# Minibinder mutations against a HigA2-like helix-turn-helix protein

The binder covers a mostly helical surface of a HigA2-like helix-turn-helix domain-containing protein from unclassified Elusimicrobiota. On this surface, hydrophobic side chains lie among arginines and other polar residues. Every structure and outcome here is a computed prediction, with no measured affinity behind it.

Target sequence, possibly one domain of the protein: MMFSPEEAQTIRNRRVKSPRPPRIQQDLLEARQLKDRLEKTPGLTKTALAAELGISRFELILRLNLLRLAPEIQAEIAAMPPSVSVRCQISKRALRNIAVISDSARQKIEFNRLLGSEG

Starting binder, 66 residues: RKLTKKEMKILLALARMMAEGINPAEDLSDEEVYEEFGVKFSELEALPDEALDKVNEVVEELRKAA

Predicted starting complex, target first:
């Protein structure tokens, strides 16, 4: 595929950084799709789905665990503004750690602490 | 749901990893899994889905015991 001089200049101009939604917003959407897939496909196991995706069952569980976040936390993530800085991205590992807390009040405390430590 | 004693031991090791946000398949070598958590990666892979479904409950129990 070849670019004309005008197309090349347009591509260069689009290199200006644009704000992007936080990665964790996409992670939540993907987790919901995986849960829907498991619920709506008779006979589909986590073993089979993980194999289909080319990931371990452990990674699949960690992805699905994001849905254990309290609804208000999920709403806060969905409402987060786009950012131009990659350094402001919330850690996926830290969020997965919060998601396994069963008490929603404790989740909120830890989530707020995570937001305050974002550098 | 009933797990064998061996399955529970392996699940406890996995729960310790997940309580720290560690994915043993991606974040650790097989040797690190054995040296740090006392189980073989093959034993983690052999856990039935029934056992894996309980891992989050075990993580919460570990956090309460700390």
């Amino acid at each position: 595929m070849m670019f004309s001089p005008e197309e090349a200049q347009t591509i260069r101009n689009r290199r200006v950084k644009s704000p992007r939604p936080p990665r964790i917003q996409q992670d939540l959407l993907e987790a919901r799709q995986l849960k829907d897939r498991l619920e709506k496909t008779p006979g589909l196991t986590k073993t089979a789905l993980a194999a289909e995706l080319g990931i371990s069952r452990f990674e699949l569980i960690l992805r699905l665990n994001l849905l254990r976040l309290a609804p208000e936390i999920q709403a806060e993530i969905a409402a987060m503004p786009p950012s131009v800085s990659v350094r402001c991205q919330i850690s996926k590992r830290a969020l997965r750690n919060i998601a396994v807390i069963s008490d929603s009040a404790r989740q909120k405390i830890e989530f707020n602490r995570l937001l305050g430590s974002e550098g | 749901r009933k797990l064998t004693k061996k399955e529970m031991k392996i699940l406890l090791a996995l729960a310790r990893m997940m309580a720290e946000g560690i994915n043993p398949a991606e974040d650790l070598s097989d040797e690190e899994v054995y040296e740090e958590f006392g189980v073989k990666f093959s034993e983690l892979e052999a856990l039935p889905d029934e056992a894996l479904d309980k891992v989050n409950e075990v993580v919460e129990e570990l956090r309460k015991a700390a």

At the start, the binder's helices 1 and 3 pack around target Phe58, the loop after helix 1 meets target Glu59, and helix 4 runs from target Arg57 to Val100. Each mutant is made from the current lead, the best design so far, and compared with it.

## p.Glu26Asn + p.Asp49Ala

Binder Glu26, in the loop after helix 1, lies near the like charge of target Glu59. Binder Asp49, in helix 4, hydrogen-bonds to target Thr47 and forms a salt bridge with target Arg57.

The mutant is predicted to bind far less strongly than the starting design, and no reliable complex emerges. Alanine can make neither of the aspartate's bonds, which may outweigh any relief of repulsion at position 26, although the mutations are not tested separately.

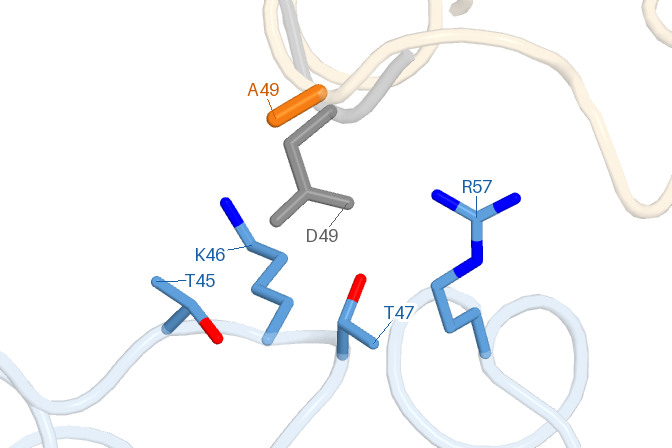
p.Asp49Ala laid onto the earlier pose near target Thr47 and Arg57, with the old side chain gray, the new one orange and target residues blue. Throughout, dashed lines are the polar contacts of just the one model drawn; the text counts only contacts that most of the models share.

## p.Met18Ala + p.Glu20Pro

In helix 1, binder Met18 rests against target Phe58 and Leu62, while binder Glu20 grazes target Arg93 and Asn97.

Compared with the current lead, this pair is predicted to reduce affinity sharply. The binder finds no dependable placement. Alanine removes hydrophobic bulk and proline may distort the helix end, so either could be responsible.

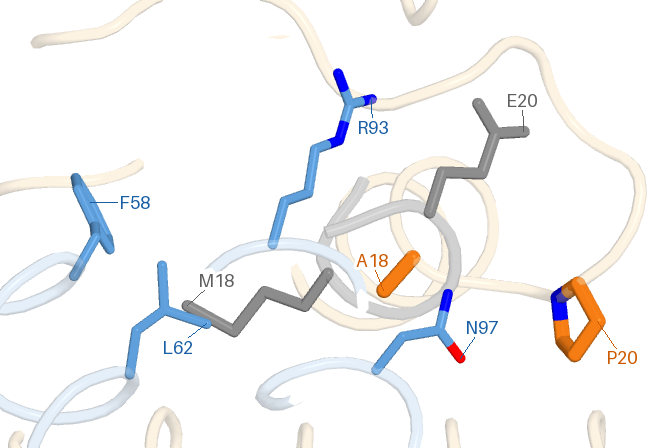
p.Met18Ala + p.Glu20Pro laid onto the earlier pose beside target Phe58, Leu62, Arg93 and Asn97.

## p.Asn23Ala + p.Asn56Leu

Binder Asn23, in the loop, hydrogen-bonds to target Glu59 and contacts target Leu62. Binder Asn56, in helix 4, hydrogen-bonds to target Asn65 and leans on target Arg68.

Against the target, the modelled mutant performs worse than the current lead. Ala23 and binder Glu26 pack against target Glu59, and Leu56 lies against target Asn65, Arg68 and Val100. Both asparagines' hydrogen bonds are gone, and the added packing apparently does not compensate.

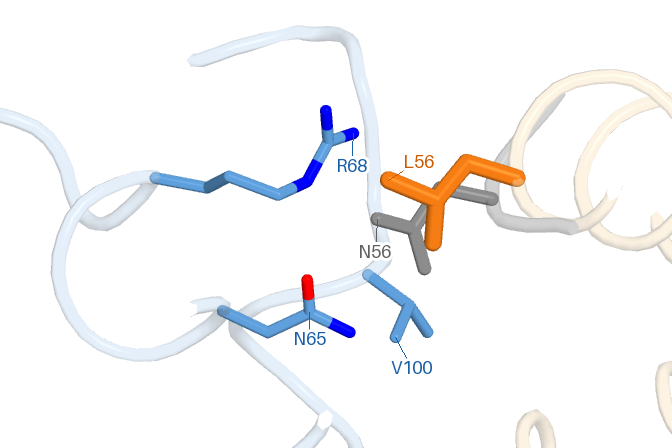
p.Asn56Leu with target Asn65, Arg68 and Val100.

## p.Leu47Tyr + p.Arg63Glu

Binder Leu47, in the loop before helix 4, bonds through its backbone to target Arg57. Binder Arg63, late in helix 4, hydrogen-bonds to the side chain and backbone of target Asn97.

What this pair produces is much weaker predicted binding, with no trustworthy pose. Glutamate cannot donate hydrogen bonds as arginine does, and a bulky tyrosine might displace the loop. Their shares of the loss are unknown.

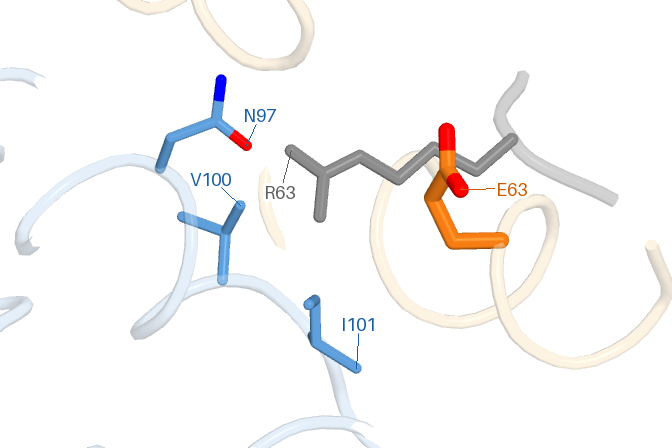
p.Arg63Glu laid onto the earlier pose near target Asn97, Val100 and Ile101.

## p.Leu44Val + p.Glu45Asp

In helix 3, binder Leu44 contacts target Phe58, and the backbone of binder Glu45 hydrogen-bonds to target Arg57.

It seems from the prediction that this mutant binds far less strongly than the current lead, and its placement is uncertain. Both replacements are shorter and less favorable to helices, so they may unsettle the backbone that receives target Arg57.

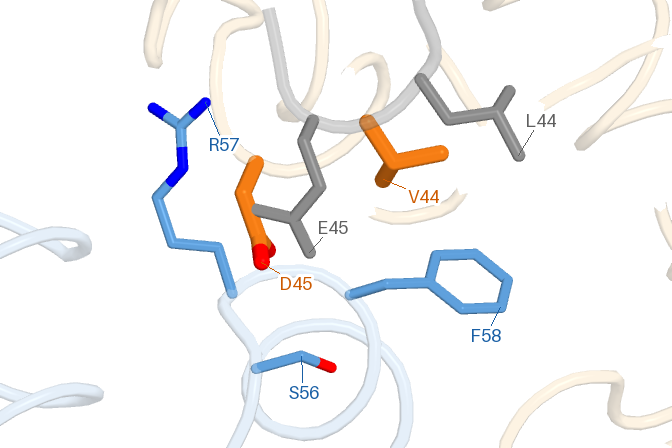
p.Leu44Val + p.Glu45Asp with target Ser56, Arg57 and Phe58.

## p.Asn23Ser + p.Asn56Leu

Binder Asn23 again starts out bonded to target Glu59, and binder Asn56 to target Asn65.

This pair is predicted to enhance affinity, and it becomes the current lead. Ser23 packs against target Glu59, and Leu56 against target Asn65 and Arg68. Binder Glu26 now touches target Glu59 and hydrogen-bonds to the side chain and backbone of target Ser56, while binder Arg63 loses its bond to the backbone of target Asn97.

Only position 23 differs from the earlier Ala23 mutant, so serine is favored over alanine there, perhaps because a small polar residue sets the loop better. Leucine's own contribution is not isolated.

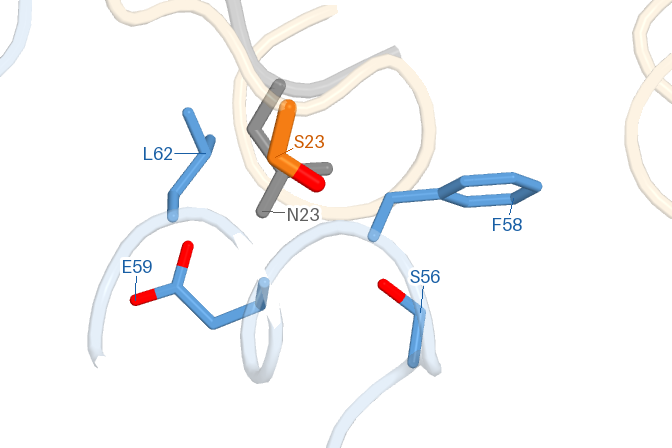
p.Asn23Ser with target Ser56, Phe58, Glu59 and Leu62.

## p.Leu52Trp

Binder Leu52, in helix 4, nestles against target Arg57, Phe58 and Ile61.

The modelled mutant performs far worse than the current lead and has no reliable pose. Tryptophan is also hydrophobic, but its rigid rings are probably too large for a space that leucine already fills.

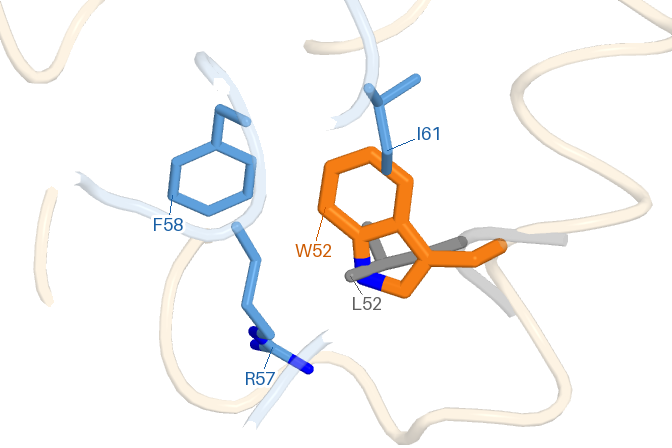
p.Leu52Trp laid onto the earlier pose against target Arg57, Phe58 and Ile61.

## p.Pro24Glu + p.Val59Met

Binder Pro24, in the loop, sits against target Phe58. Binder Val59, in helix 4, contacts target Val100.

The predicted result is much weaker binding, without a credible complex. Glutamate frees the loop's backbone and puts charge beside an aromatic ring, while the longer methionine may crowd target Val100. Either could explain the loss.

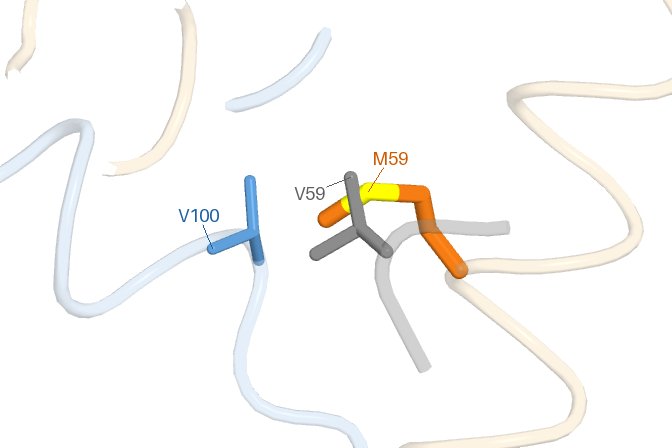
p.Val59Met laid onto the earlier pose beside target Val100.

## p.Ser42Glu

Binder Ser42, in helix 3, makes no lasting contact with the target.

In the model, this mutant seems to bind about as strongly as the current lead, and it is not kept. Glu42 also stays clear of the target, so its charge presumably has no partner.

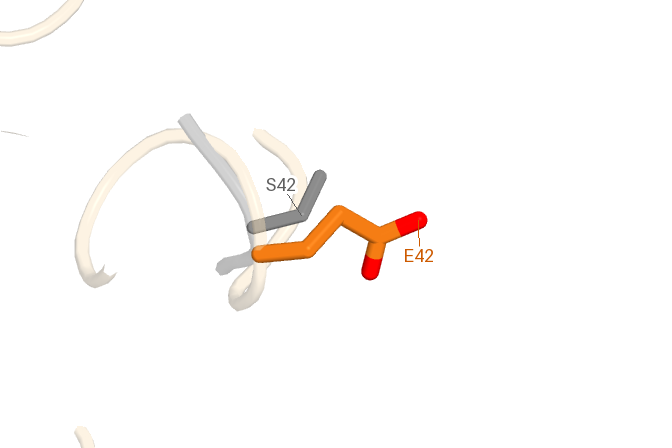
p.Ser42Glu, with no target residue close enough to draw.

## p.Tyr34Glu

Binder Tyr34, in helix 2, lies away from the interface.

The mutation is predicted to preserve affinity, and the current lead stays. Glu34 makes no steady contact either, which probably explains why such a large chemical change matters so little.

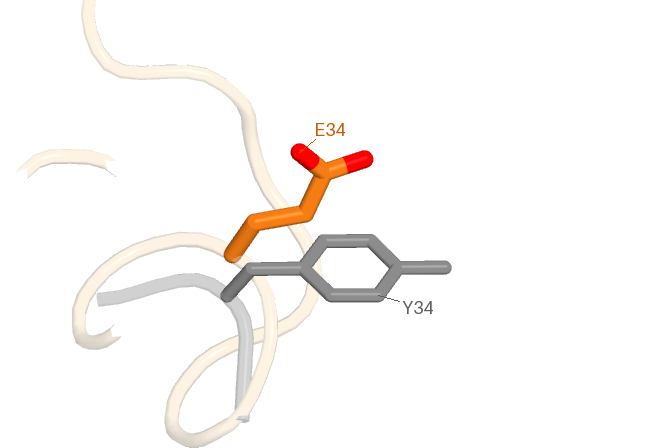
p.Tyr34Glu, with no target residue within drawing range.

## p.Glu26Pro

Binder Glu26 hydrogen-bonds to target Ser56 and lies against target Glu59, despite their like charges.

The mutant is computed to perform far worse than the current lead, with no convincing placement. Proline removes the repulsion, but it also gives up the side chain's hydrogen bonding and constrains the loop. Those costs appear to dominate.

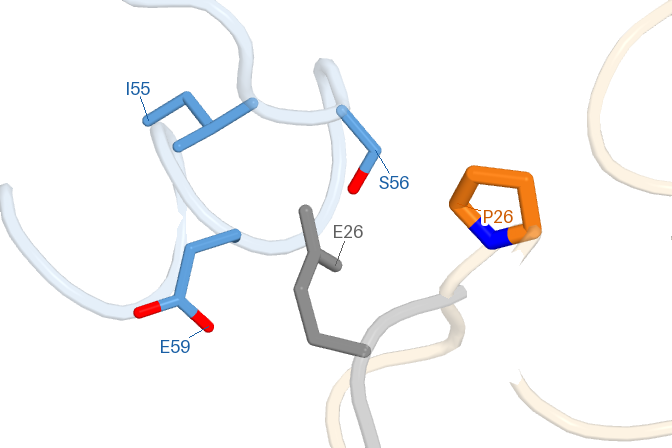
p.Glu26Pro laid onto the earlier pose near target Ile55, Ser56 and Glu59.

## p.Gly21Asn + p.Leu56Asn

Binder Gly21, at the start of the loop, brushes target Leu62, Arg93 and Arg96. Binder Leu56 rests on target Asn65 and Arg68.

This pair gives much weaker predicted binding and an unreliable complex. Asn56 is tolerated in the starting design, which casts some suspicion on position 21, where the turn may need glycine's flexibility. Losing leucine's packing could also contribute.

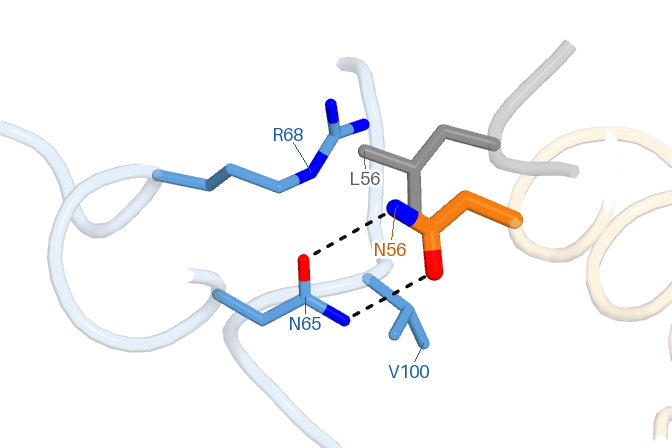
p.Leu56Asn with target Asn65, Arg68 and Val100.

## p.Glu20Asp + p.Leu56Arg

Binder Glu20 has only glancing contact with target Arg93 and Asn97, while binder Leu56 packs against target Asn65 and Arg68.

It seems that the modelled mutant binds far less strongly than the current lead, and no dependable pose forms. Arg56 would bring positive charge up to target Arg68, a plausible source of repulsion. Aspartate may also weaken the end of helix 1.

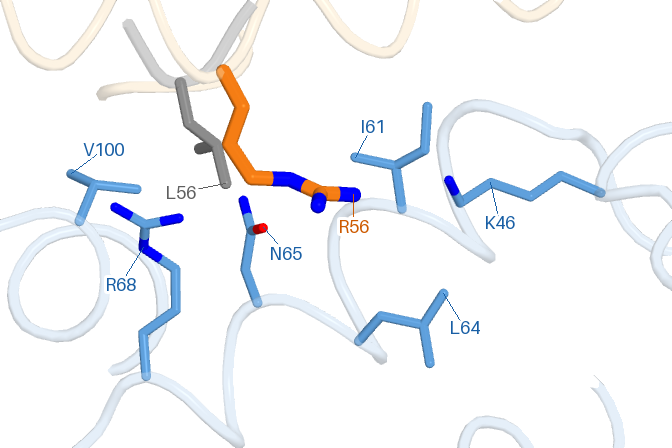
p.Leu56Arg with target residues including Ile61, Asn65, Arg68 and Val100.

## p.Phe41Ala + p.Leu44Glu

Binder Phe41 and Leu44, both in helix 3, press against target Phe58.

Together, the mutations are predicted to enhance affinity, and the mutant becomes the current lead. Ala41 has no steady target contact, while Glu44 forms a salt bridge and a backbone hydrogen bond with target Arg57.

Elsewhere, binder Met17 reaches target Phe58, binder Met18 trades target Ile61 for Val100, and the backbone of binder Gly21 bonds to target Arg96. Binder Ser23 loses its packing on target Glu59, and binder Glu26 its bond to the backbone of target Ser56. The new charge pair is a likely benefit, but removing the phenylalanine may also let the binder resettle.

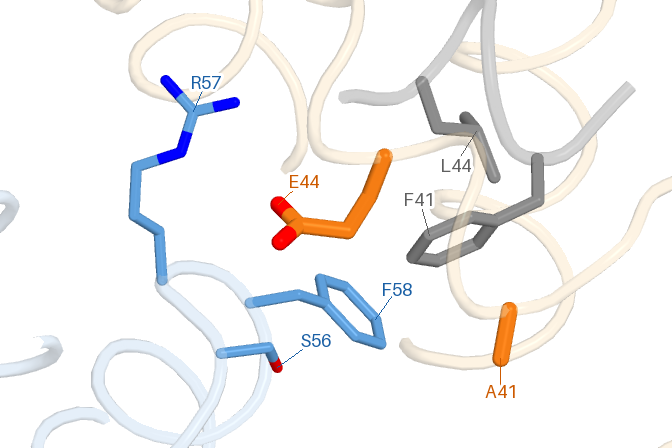
p.Phe41Ala + p.Leu44Glu with target Ser56, Arg57 and Phe58.

## p.Val59Ala

Binder Val59 packs against target Val100.

Against the target, the modelled mutant performs better than the current lead and replaces it. Ala59 only skims target Val100, which binder Glu60 now contacts. The backbone of binder Ala25 bonds to target Glu59, and binder Glu44 packs against target Arg57. A smaller, helix-favoring residue may let helix 4 seat better, consistent with the poor showing of the pair containing Met59.

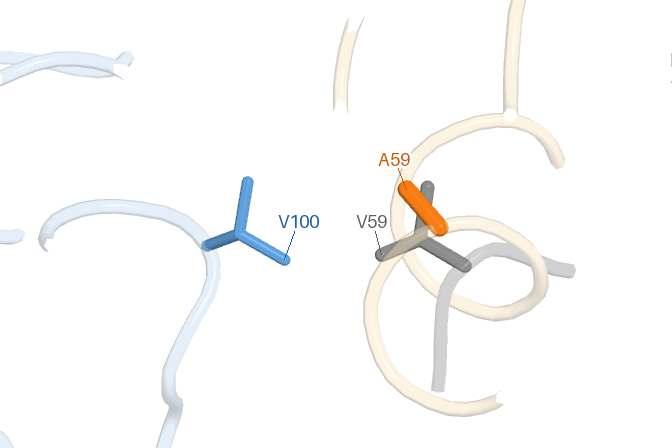
p.Val59Ala beside target Val100.

## p.Arg63Lys + p.Lys64Glu

Binder Arg63 hydrogen-bonds to target Asn97, packs against target Val100 and Ile101, and lies near the like charge of target Arg106. Binder Lys64 has no lasting target contact.

What this pair produces is essentially unaltered predicted binding, and it is not carried forward. Lys63 keeps the packing and the bond to the side chain of target Asn97, while Glu64 grazes target Ser102 and Arg106. The backbone bond to target Asn97 passes from binder Ala19 to Glu20. Binder Glu60 gains a salt bridge with target Arg68, but it and binder Leu56 leave target Val100. These exchanges appear to balance.

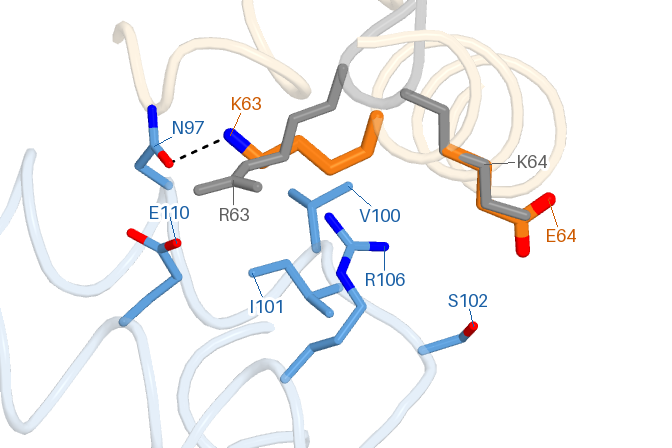
p.Arg63Lys + p.Lys64Glu with target residues including Asn97, Val100, Ile101 and Arg106.

## p.Pro24Ile

Binder Pro24 lies against target Phe58.

The prediction suggests far weaker binding than for the current lead. Ile24 still contacts target Phe58, binder Glu20 gains a salt bridge with target Arg93, and binder Glu44 bonds to the backbone of target Phe58. Binder Leu56 leaves target Val100, and binder Glu60 leaves target Ile101. These contacts hardly explain so large a drop. Proline may hold the loop in shape, which would also fit the result with Glu24.

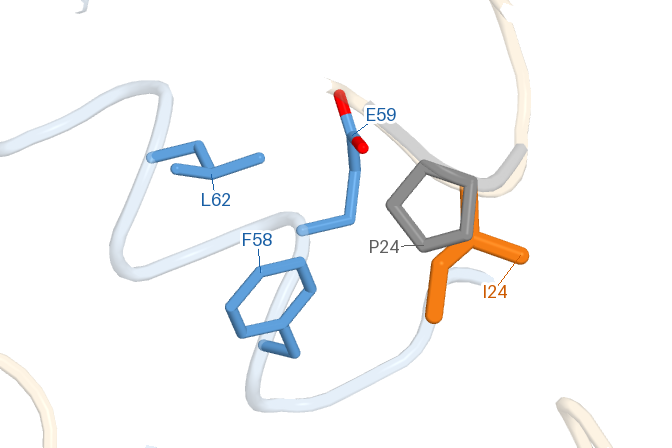
p.Pro24Ile with target Phe58, Glu59 and Leu62.

## p.Glu45Leu + p.Asp49Gln

Binder Glu45 now just brushes target Arg57. Binder Asp49 retains its hydrogen bond to target Thr47 and its salt bridge with target Arg57.

This pair is predicted to reduce affinity greatly, leaving no credible pose, and the current lead stays. Both mutations remove negative charge near target Arg57. Asp49 is the likelier loss, since it binds directly and the Ala49 pair also fares badly, but it is never changed alone.

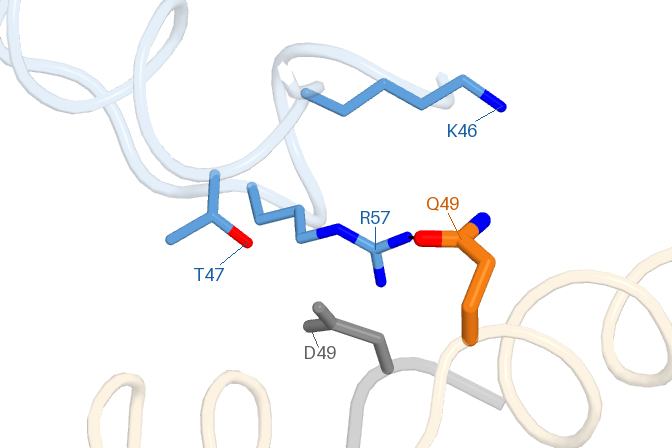
p.Asp49Gln with target Lys46, Thr47 and Arg57.

## The best design and what the target favors

The best design carries p.Asn23Ser + p.Phe41Ala + p.Leu44Glu + p.Asn56Leu + p.Val59Ala. It is predicted to bind far better than the start, and its interface is modelled with confidence.

Final binder: RKLTKKEMKILLALARMMAEGISPAEDLSDEEVYEEFGVKASEEEALPDEALDKVLEVAEELRKAA

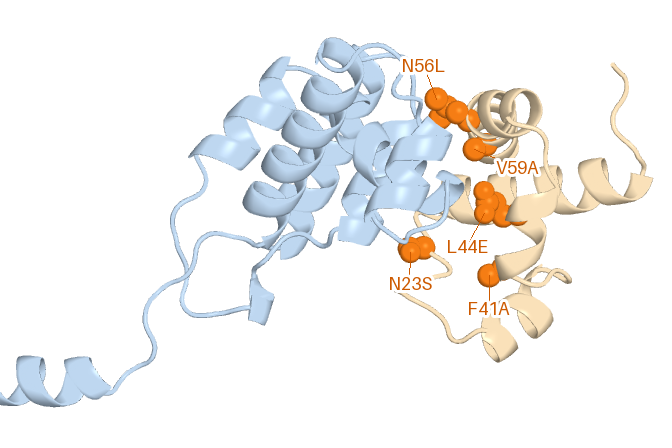
The final complex, with the target pale blue, the binder pale orange and the side chains that differ from the start as orange spheres.

The predictions favor a hydrophobic cluster around target Phe58, formed by binder Leu14, Met17, Met18 and Pro24. Beside it, target Arg57 is best served by acidic binder residues at 44 and 49, a backbone bond from Leu47 and packing from Leu52.

In the binder's loop after helix 1, they favor Gly21, Pro24 and a small polar residue at 23, where serine hydrogen-bonds to target Glu59 in the final model. Binder Glu26 and Asp27 pair with target Arg96, and Glu26 also with target Lys92.

Along binder helix 4, the favored pattern is leucine at 56 against target Arg68 and Val100, a small residue at 59, glutamate at 60 bonding to target Ser102, and arginine or lysine at 63 reaching target Asn97. Binder positions 34 and 42 accept glutamate with little predicted effect.

The clearest changes to avoid in the binder are tryptophan at 52, proline at 26 and isoleucine at 24, each tested alone. With less certainty, since they come from paired mutations, the predictions also disfavor neutralizing Asp49, trimming Met18, replacing Gly21, lengthening residue 59, and placing a positive charge at 56 or a negative one at 63.